# Side-chain swaps in a minibinder against exosporium protein C

The starting design is a 63-residue minibinder that sits against the β-strands of its target, exosporium protein C from Bacillota.

Target: MALINYNRSILTNLRNGVSIPVTSTPRRIMEFGLFIDNPVNFVELLTTVGWDVTNVELRSNQPNQPTLQIEVRMDGTTVGSTTQESISNNEDEPLEMTTKFQTVLTNVSAGHHVFQVFVSNTQPEQGDITISGPANVSGKLIRNS

Starting design: SGPATVSFSLPESFFETKSKEEILAHAKERADKILEANKDEDDADEVREKADEFIEEIKERIQ

Computed backbone of the complex, before any changes:
Amino acid sequence: MALINYNRSILTNLRNGVSIPVTSTPRRIMEFGLFIDNPVNFVELLTTVGWDVTNVELRSNQPNQPTLQIEVRMDGTTVGSTTQESISNNEDEPLEMTTKFQTVLTNVSAGHHVFQVFVSNTQPEQGDITISGPANVSGKLIRNS
Amino acid sequence: SGPATVSFSLPESFFETKSKEEILAHAKERADKILEANKDEDDADEVREKADEFIEEIKERIQ
Repeated sequence: MALINYNRSILTNLRNGVSIPVTSTPRRIMEFGLFIDNPVNFVELLTTVGWDVTNVELRSNQPNQPTLQIEVRMDGTTVGSTTQESISNNEDEPLEMTTKFQTVLTNVSAGHHVFQVFVSNTQPEQGDITISGPANVSGKLIRNS
Repeated sequence: SGPATVSFSLPESFFETKSKEEILAHAKERADKILEANKDEDDADEVREKADEFIEEIKERIQ
């Protein structure tokens, strides 16, 4: 197998390198283009998003868990996604998490494609989510042979 | 790139293997795909400015 093409988007490699509020409306935070030479080859995407939770509603009768949704879109269509619930704690300290996941695509048409990472807070009433880093995404076109 | 979330580029091999006309056509196609993907975003005007800059950088490189 050989690497044919590579691209990436790097928002920051650093913890606390950015401060981007996340609402219930999906927000694009990273984007890059990748040229696909042949549909027989596959695409490997690696997504890393570091995020904080603050103002968690700790006085409810149940644990509140603000939830980050991360989507990877190709040409506007979701091709990879995950959700990550925060971990409850009994302190007023912010919760800091890094979510990383891989997306593998086959049979992608030849030509230029645009990959985007979108984030949203699916439970905004349960606390605030901020993207703080590290945050980066990469795409590899890999020869299938 | 800075706080902008968009990263433009073409594979470096294009500059070694393709004609100037082909390289420019690929650059325009990349830019069109990015503009389409962002047409409904709040920063669509900024994305267009970045796409135009990318095209000019490619034109300078292939002169």

The binder's first strand pairs with the target backbone at E31 and also reaches target R8 and S9. Its first helix meets target F35, while its second runs across target H112, V114 and Q116. All complexes described here are computer models, and every outcome is a prediction drawn from them rather than a measurement.

## Round 1: A37L

Binder A37, in the second helix, rests against target V114 and hydrogen-bonds through its backbone to Q116. With leucine here, the design outperforms the start in silico, and the swap is kept. L37 loses that bond but touches target D75 as well as V114, suggesting that the longer nonpolar side chain fills space alanine leaves empty.

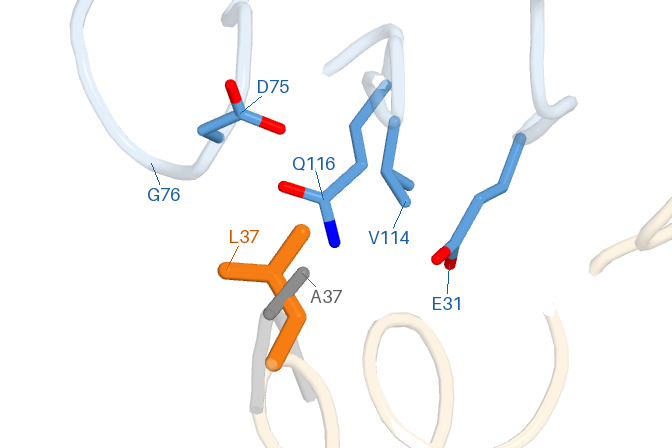
A37L beside target E31, D75, G76, V114 and Q116, with the old side chain gray, the new one orange and target residues blue. In every panel, a dashed line is a polar contact in that particular model; only those that persist from model to model count as bonds in the text.

## Round 2: A4G

Binder A4, in the loop before the first strand, touches target R28 and I29. Glycine is predicted to be neutral, so alanine stays. G4 makes no lasting contact, which implies that the alanine methyl contributes little.

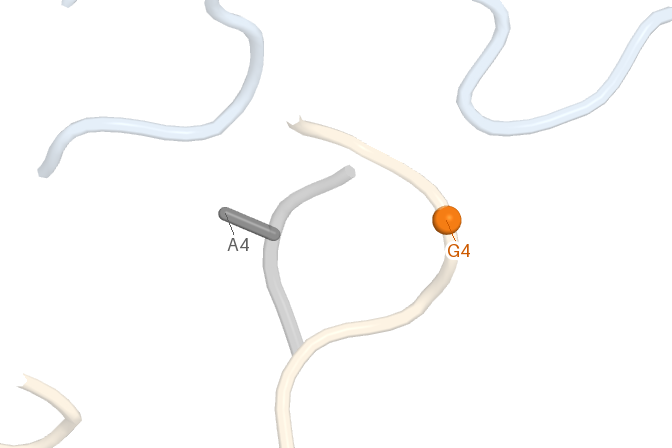
A4G, with the old binder overlaid on the new pose and no target residue near enough to draw.

## Round 3: D43E

Binder loop residue D43 forms a salt bridge with target R28. The glutamate variant scores below the best design so far. Its bridge survives, but binder E41 loses its own bridge to R28, and binder T5 loses contacts with target I29 and M30. The extra methylene may unsettle the surrounding fit.

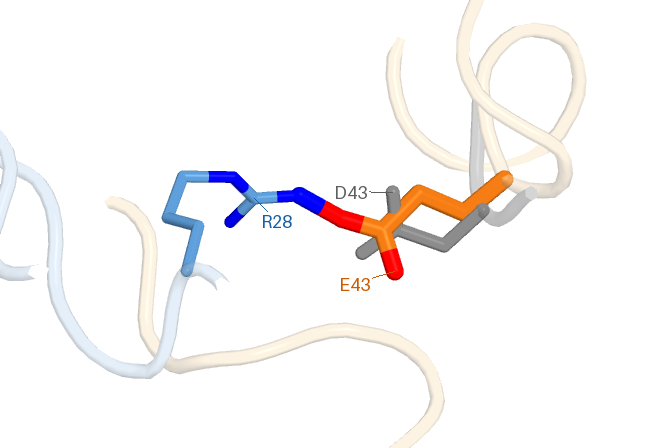
D43E beside target R28.

## Round 4: F14H

Binder F14, in the first helix, lies against target F35. Histidine is predicted to be strongly deleterious. The variant cannot be placed reliably on the target, so its contacts are unknown; a smaller, more polar ring is plausibly a poor partner for F35.

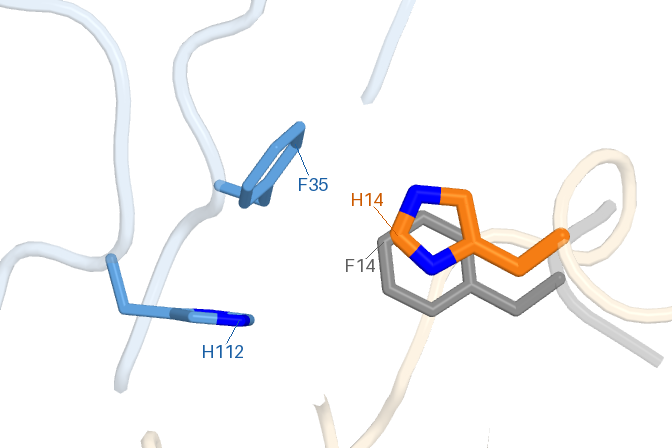
F14H with target F35 and H112.

## Round 5: L37Q

Binder L37 contacts target D75 and V114. With glutamine in its place, predicted binding is far weaker. No dependable pose emerges, but a polar amide probably suits the valine surface less well than leucine does.

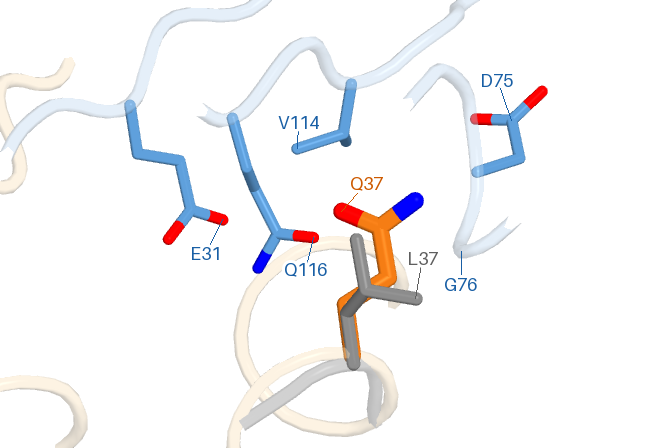
L37Q overlaid on the earlier design's pose, with target E31, D75, G76, V114 and Q116.

## Round 6: F14L

Leucine replaces binder F14, the neighbor of target F35. The variant underperforms by a wide margin in silico. L14 has no stable target contact, although binder P11 now touches F35. Hydrophobicity alone appears insufficient without the ring's reach and flat face.

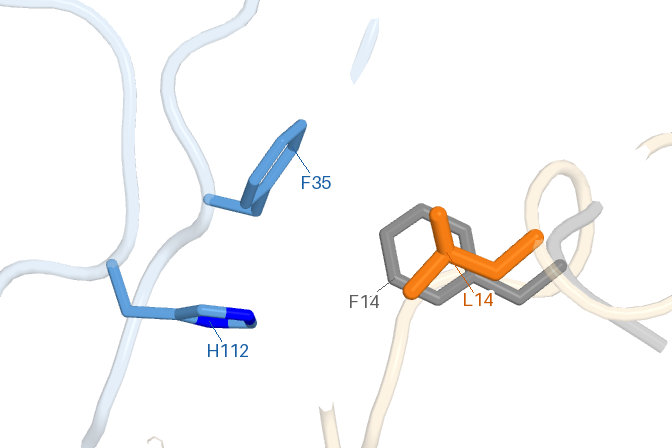
F14L with target F35 and H112.

## Round 7: T5S

Binder T5, in the first strand, touches target S9, I10, L11 and M30, and its backbone hydrogen-bonds to S9, I29 and E31. Serine is predicted to be beneficial and is carried forward with L37. S5 retains the backbone bonds and the L11 contact, trading the other packing for hydrogen bonds to target S9 and the I10 backbone. Losing the methyl may let the hydroxyl settle differently, though the new bonds need not be the cause of the gain.

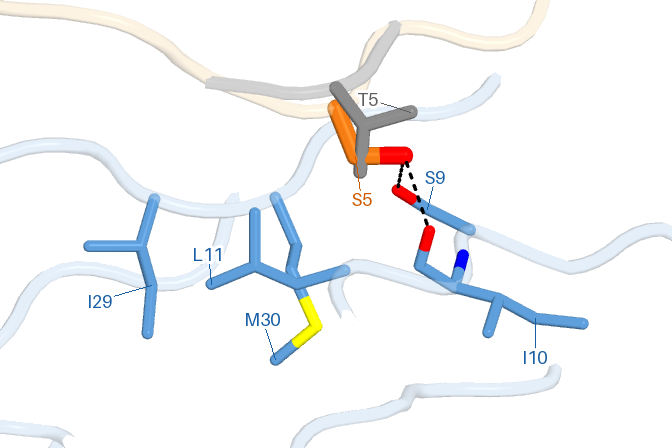
T5S among target S9, I10, L11, I29 and M30.

## Round 8: E29D

Binder E29, in the second helix, leans on target H112. Aspartate scores about level with the best design so far and is not adopted. D29 still reaches H112, so the extra length seems dispensable.

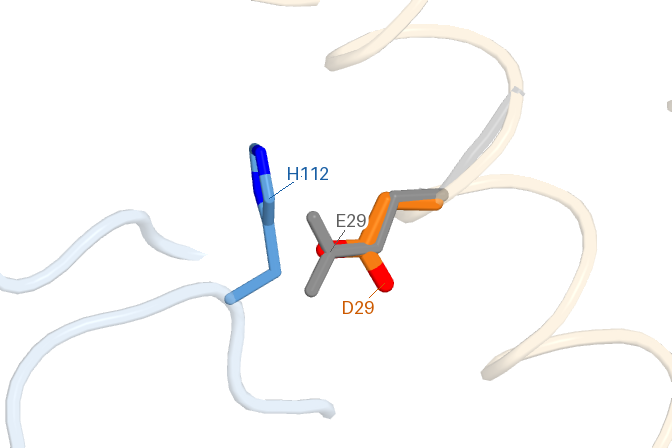
E29D beside target H112.

## Round 9: L37W

Tryptophan replaces binder L37, which at this stage touches target D75, V114 and Q116. The variant is predicted to bind far worse. W37 contacts target D75, G76 and V114 and bonds through its backbone to Q116, while binder K33 loses its hydrogen bond to the target H112 backbone. The bulky indole may push the helix out of position.

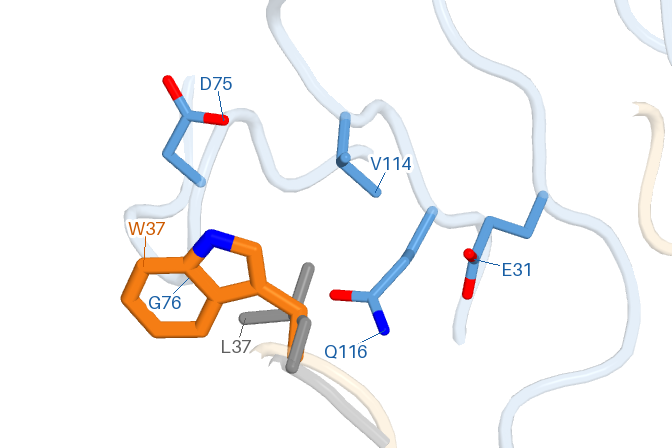
L37W with target E31, D75, G76, V114 and Q116.

## Round 10: F14M

Binder F14, still against target F35, becomes methionine. This design scores far below the best design so far. M14 holds no persistent contact, and binder S7 and S9 lose hydrogen bonds to the target. Together with the histidine and leucine results, this points to a need for the phenyl ring.

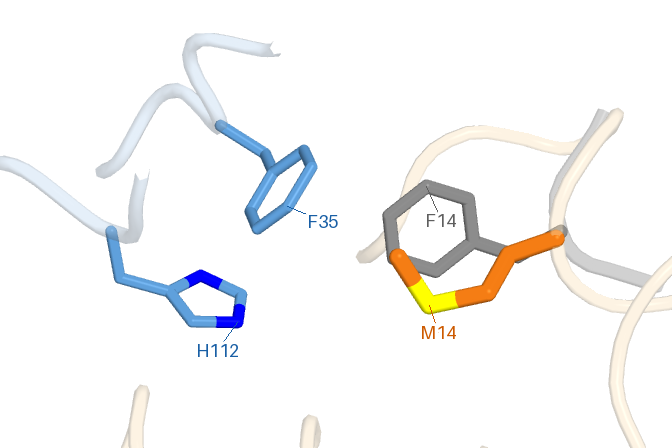
F14M with target F35 and H112.

## Round 11: S1D

The binder's N-terminal S1 only grazes target R27. Aspartate leaves predicted binding essentially unchanged, and serine remains. D1 does form a salt bridge with R27, but a charge pair on a presumably mobile, solvated terminus may be worth little.

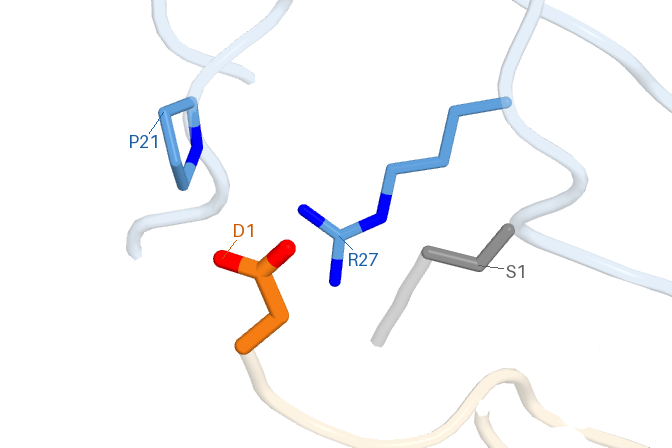
S1D near target P21 and R27, with the old binder overlaid on the new pose.

## Round 12: S7N

Binder S7, in the first strand, hydrogen-bonds to target N7 and the R8 backbone, pairs with the E31 and G33 backbones, and touches F32. The asparagine variant outperforms the best design so far in silico and takes its place. Binder N7 keeps these contacts except the G33 bond. Its longer amide might offer better hydrogen-bond geometry, but the contacts alone do not explain the gain.

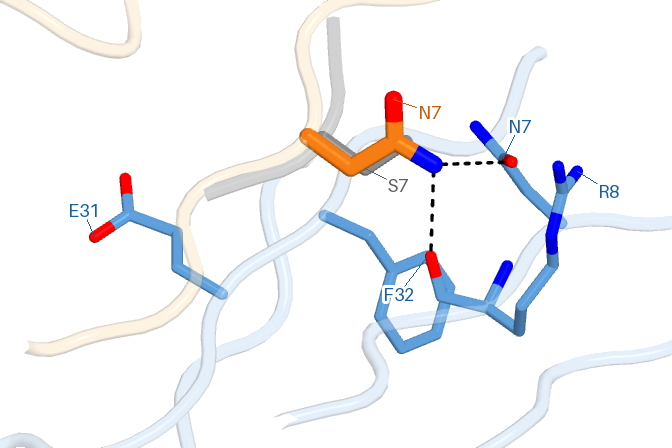
Binder S7N with target N7, R8, E31 and F32.

## Round 13: L37Q

With S5 and N7 now in the binder, glutamine replaces L37 against target D75 and V114. Predicted binding is much weaker, as in round 5. This time Q37 is modeled touching both residues, which suggests that the site needs nonpolar character as well as reach.

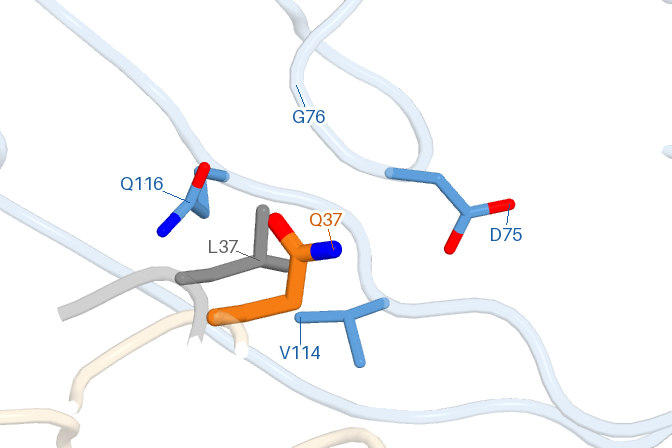
L37Q with target D75, G76, V114 and Q116.

## Round 14: S5V

Binder S5 hydrogen-bonds to target S9 and the I10 backbone and touches L11. Valine is predicted to be neutral, so serine is retained. V5 preserves the strand's backbone bonds and sits against target I10 and L11, while binder N7 gains a backbone bond to target G33. Such gains may offset the missing hydroxyl, which is evidently not essential.

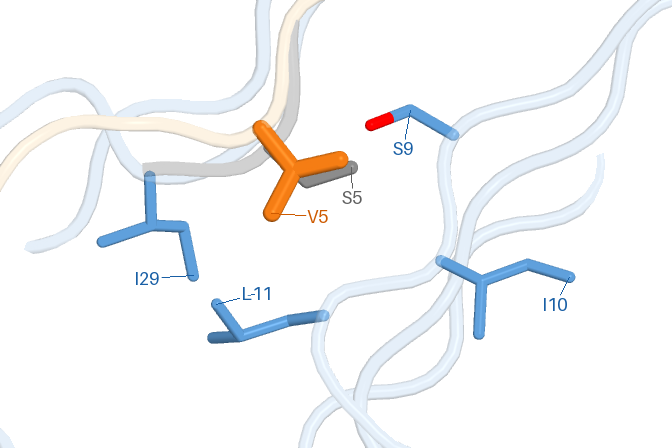
S5V among target S9, I10, L11 and I29.

## Round 15: R30K

Binder R30, in the second helix, lies over target G33 and hydrogen-bonds to H112. The lysine variant underperforms severely in silico. K30 still touches G33 but lacks the H112 bond, and binder H26 also loses its packing against H112. Since the charge is conserved, the guanidinium group's shape and hydrogen bonding probably matter.

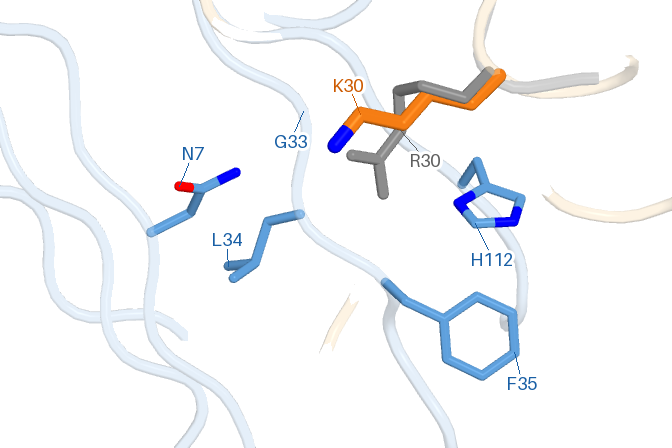
R30K with target N7, G33, L34, F35 and H112.

## Round 16: H26Y

Binder H26, in the second helix, touches target F35 and H112 and hydrogen-bonds to the latter. Tyrosine is predicted to be deleterious and is not kept. Y26 touches both residues without forming the hydrogen bond, a likely source of the decline.

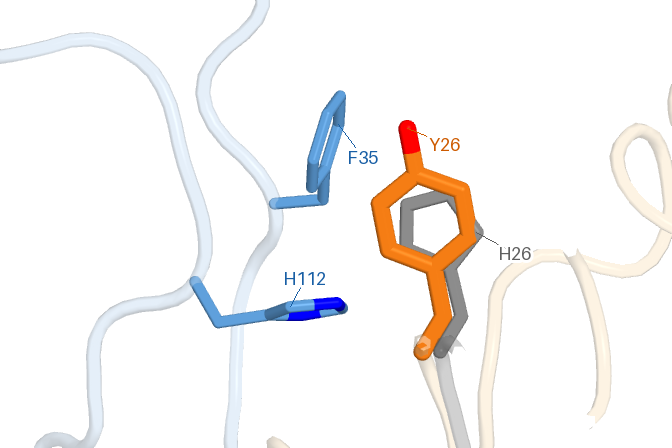
H26Y with target F35 and H112.

## The final design

The best design overall comes from round 12 and combines A37L, T5S and S7N. It is predicted to bind far better than the start, with a confidently modeled interface.

Final design: SGPASVNFSLPESFFETKSKEEILAHAKERADKILELNKDEDDADEVREKADEFIEEIKERIQ

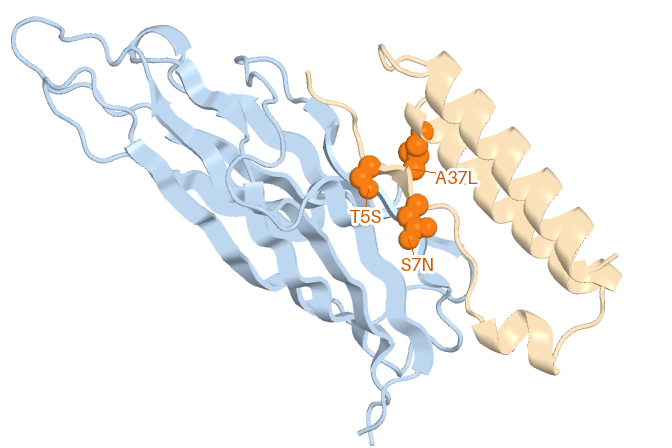
The final complex, with the target pale blue, the binder pale orange and side chains that differ from the start as orange spheres.

## What the target wants from a binder

The predictions favor a binder strand paired with target I29 and E31, supported by helices covering target F35, H112 and V114. On that strand, asparagine is preferred to serine at position 7. Serine is preferred to threonine at position 5, where valine does about as well as serine.

On the binder's helices, the models favor phenylalanine at 14 against target F35, histidine at 26 and arginine at 30 to hydrogen-bond with target H112, and a medium-sized nonpolar leucine at 37 against target V114. In the following loop, aspartate at 43 is the preferred partner for target R28. The swaps tried at binder positions 1, 4 and 29 make little difference.

The predictions argue most strongly against histidine, leucine or methionine at binder position 14, lysine at 30, and polar glutamine or bulky tryptophan at 37. Tyrosine at 26 and glutamate at 43 carry smaller but clear predicted costs.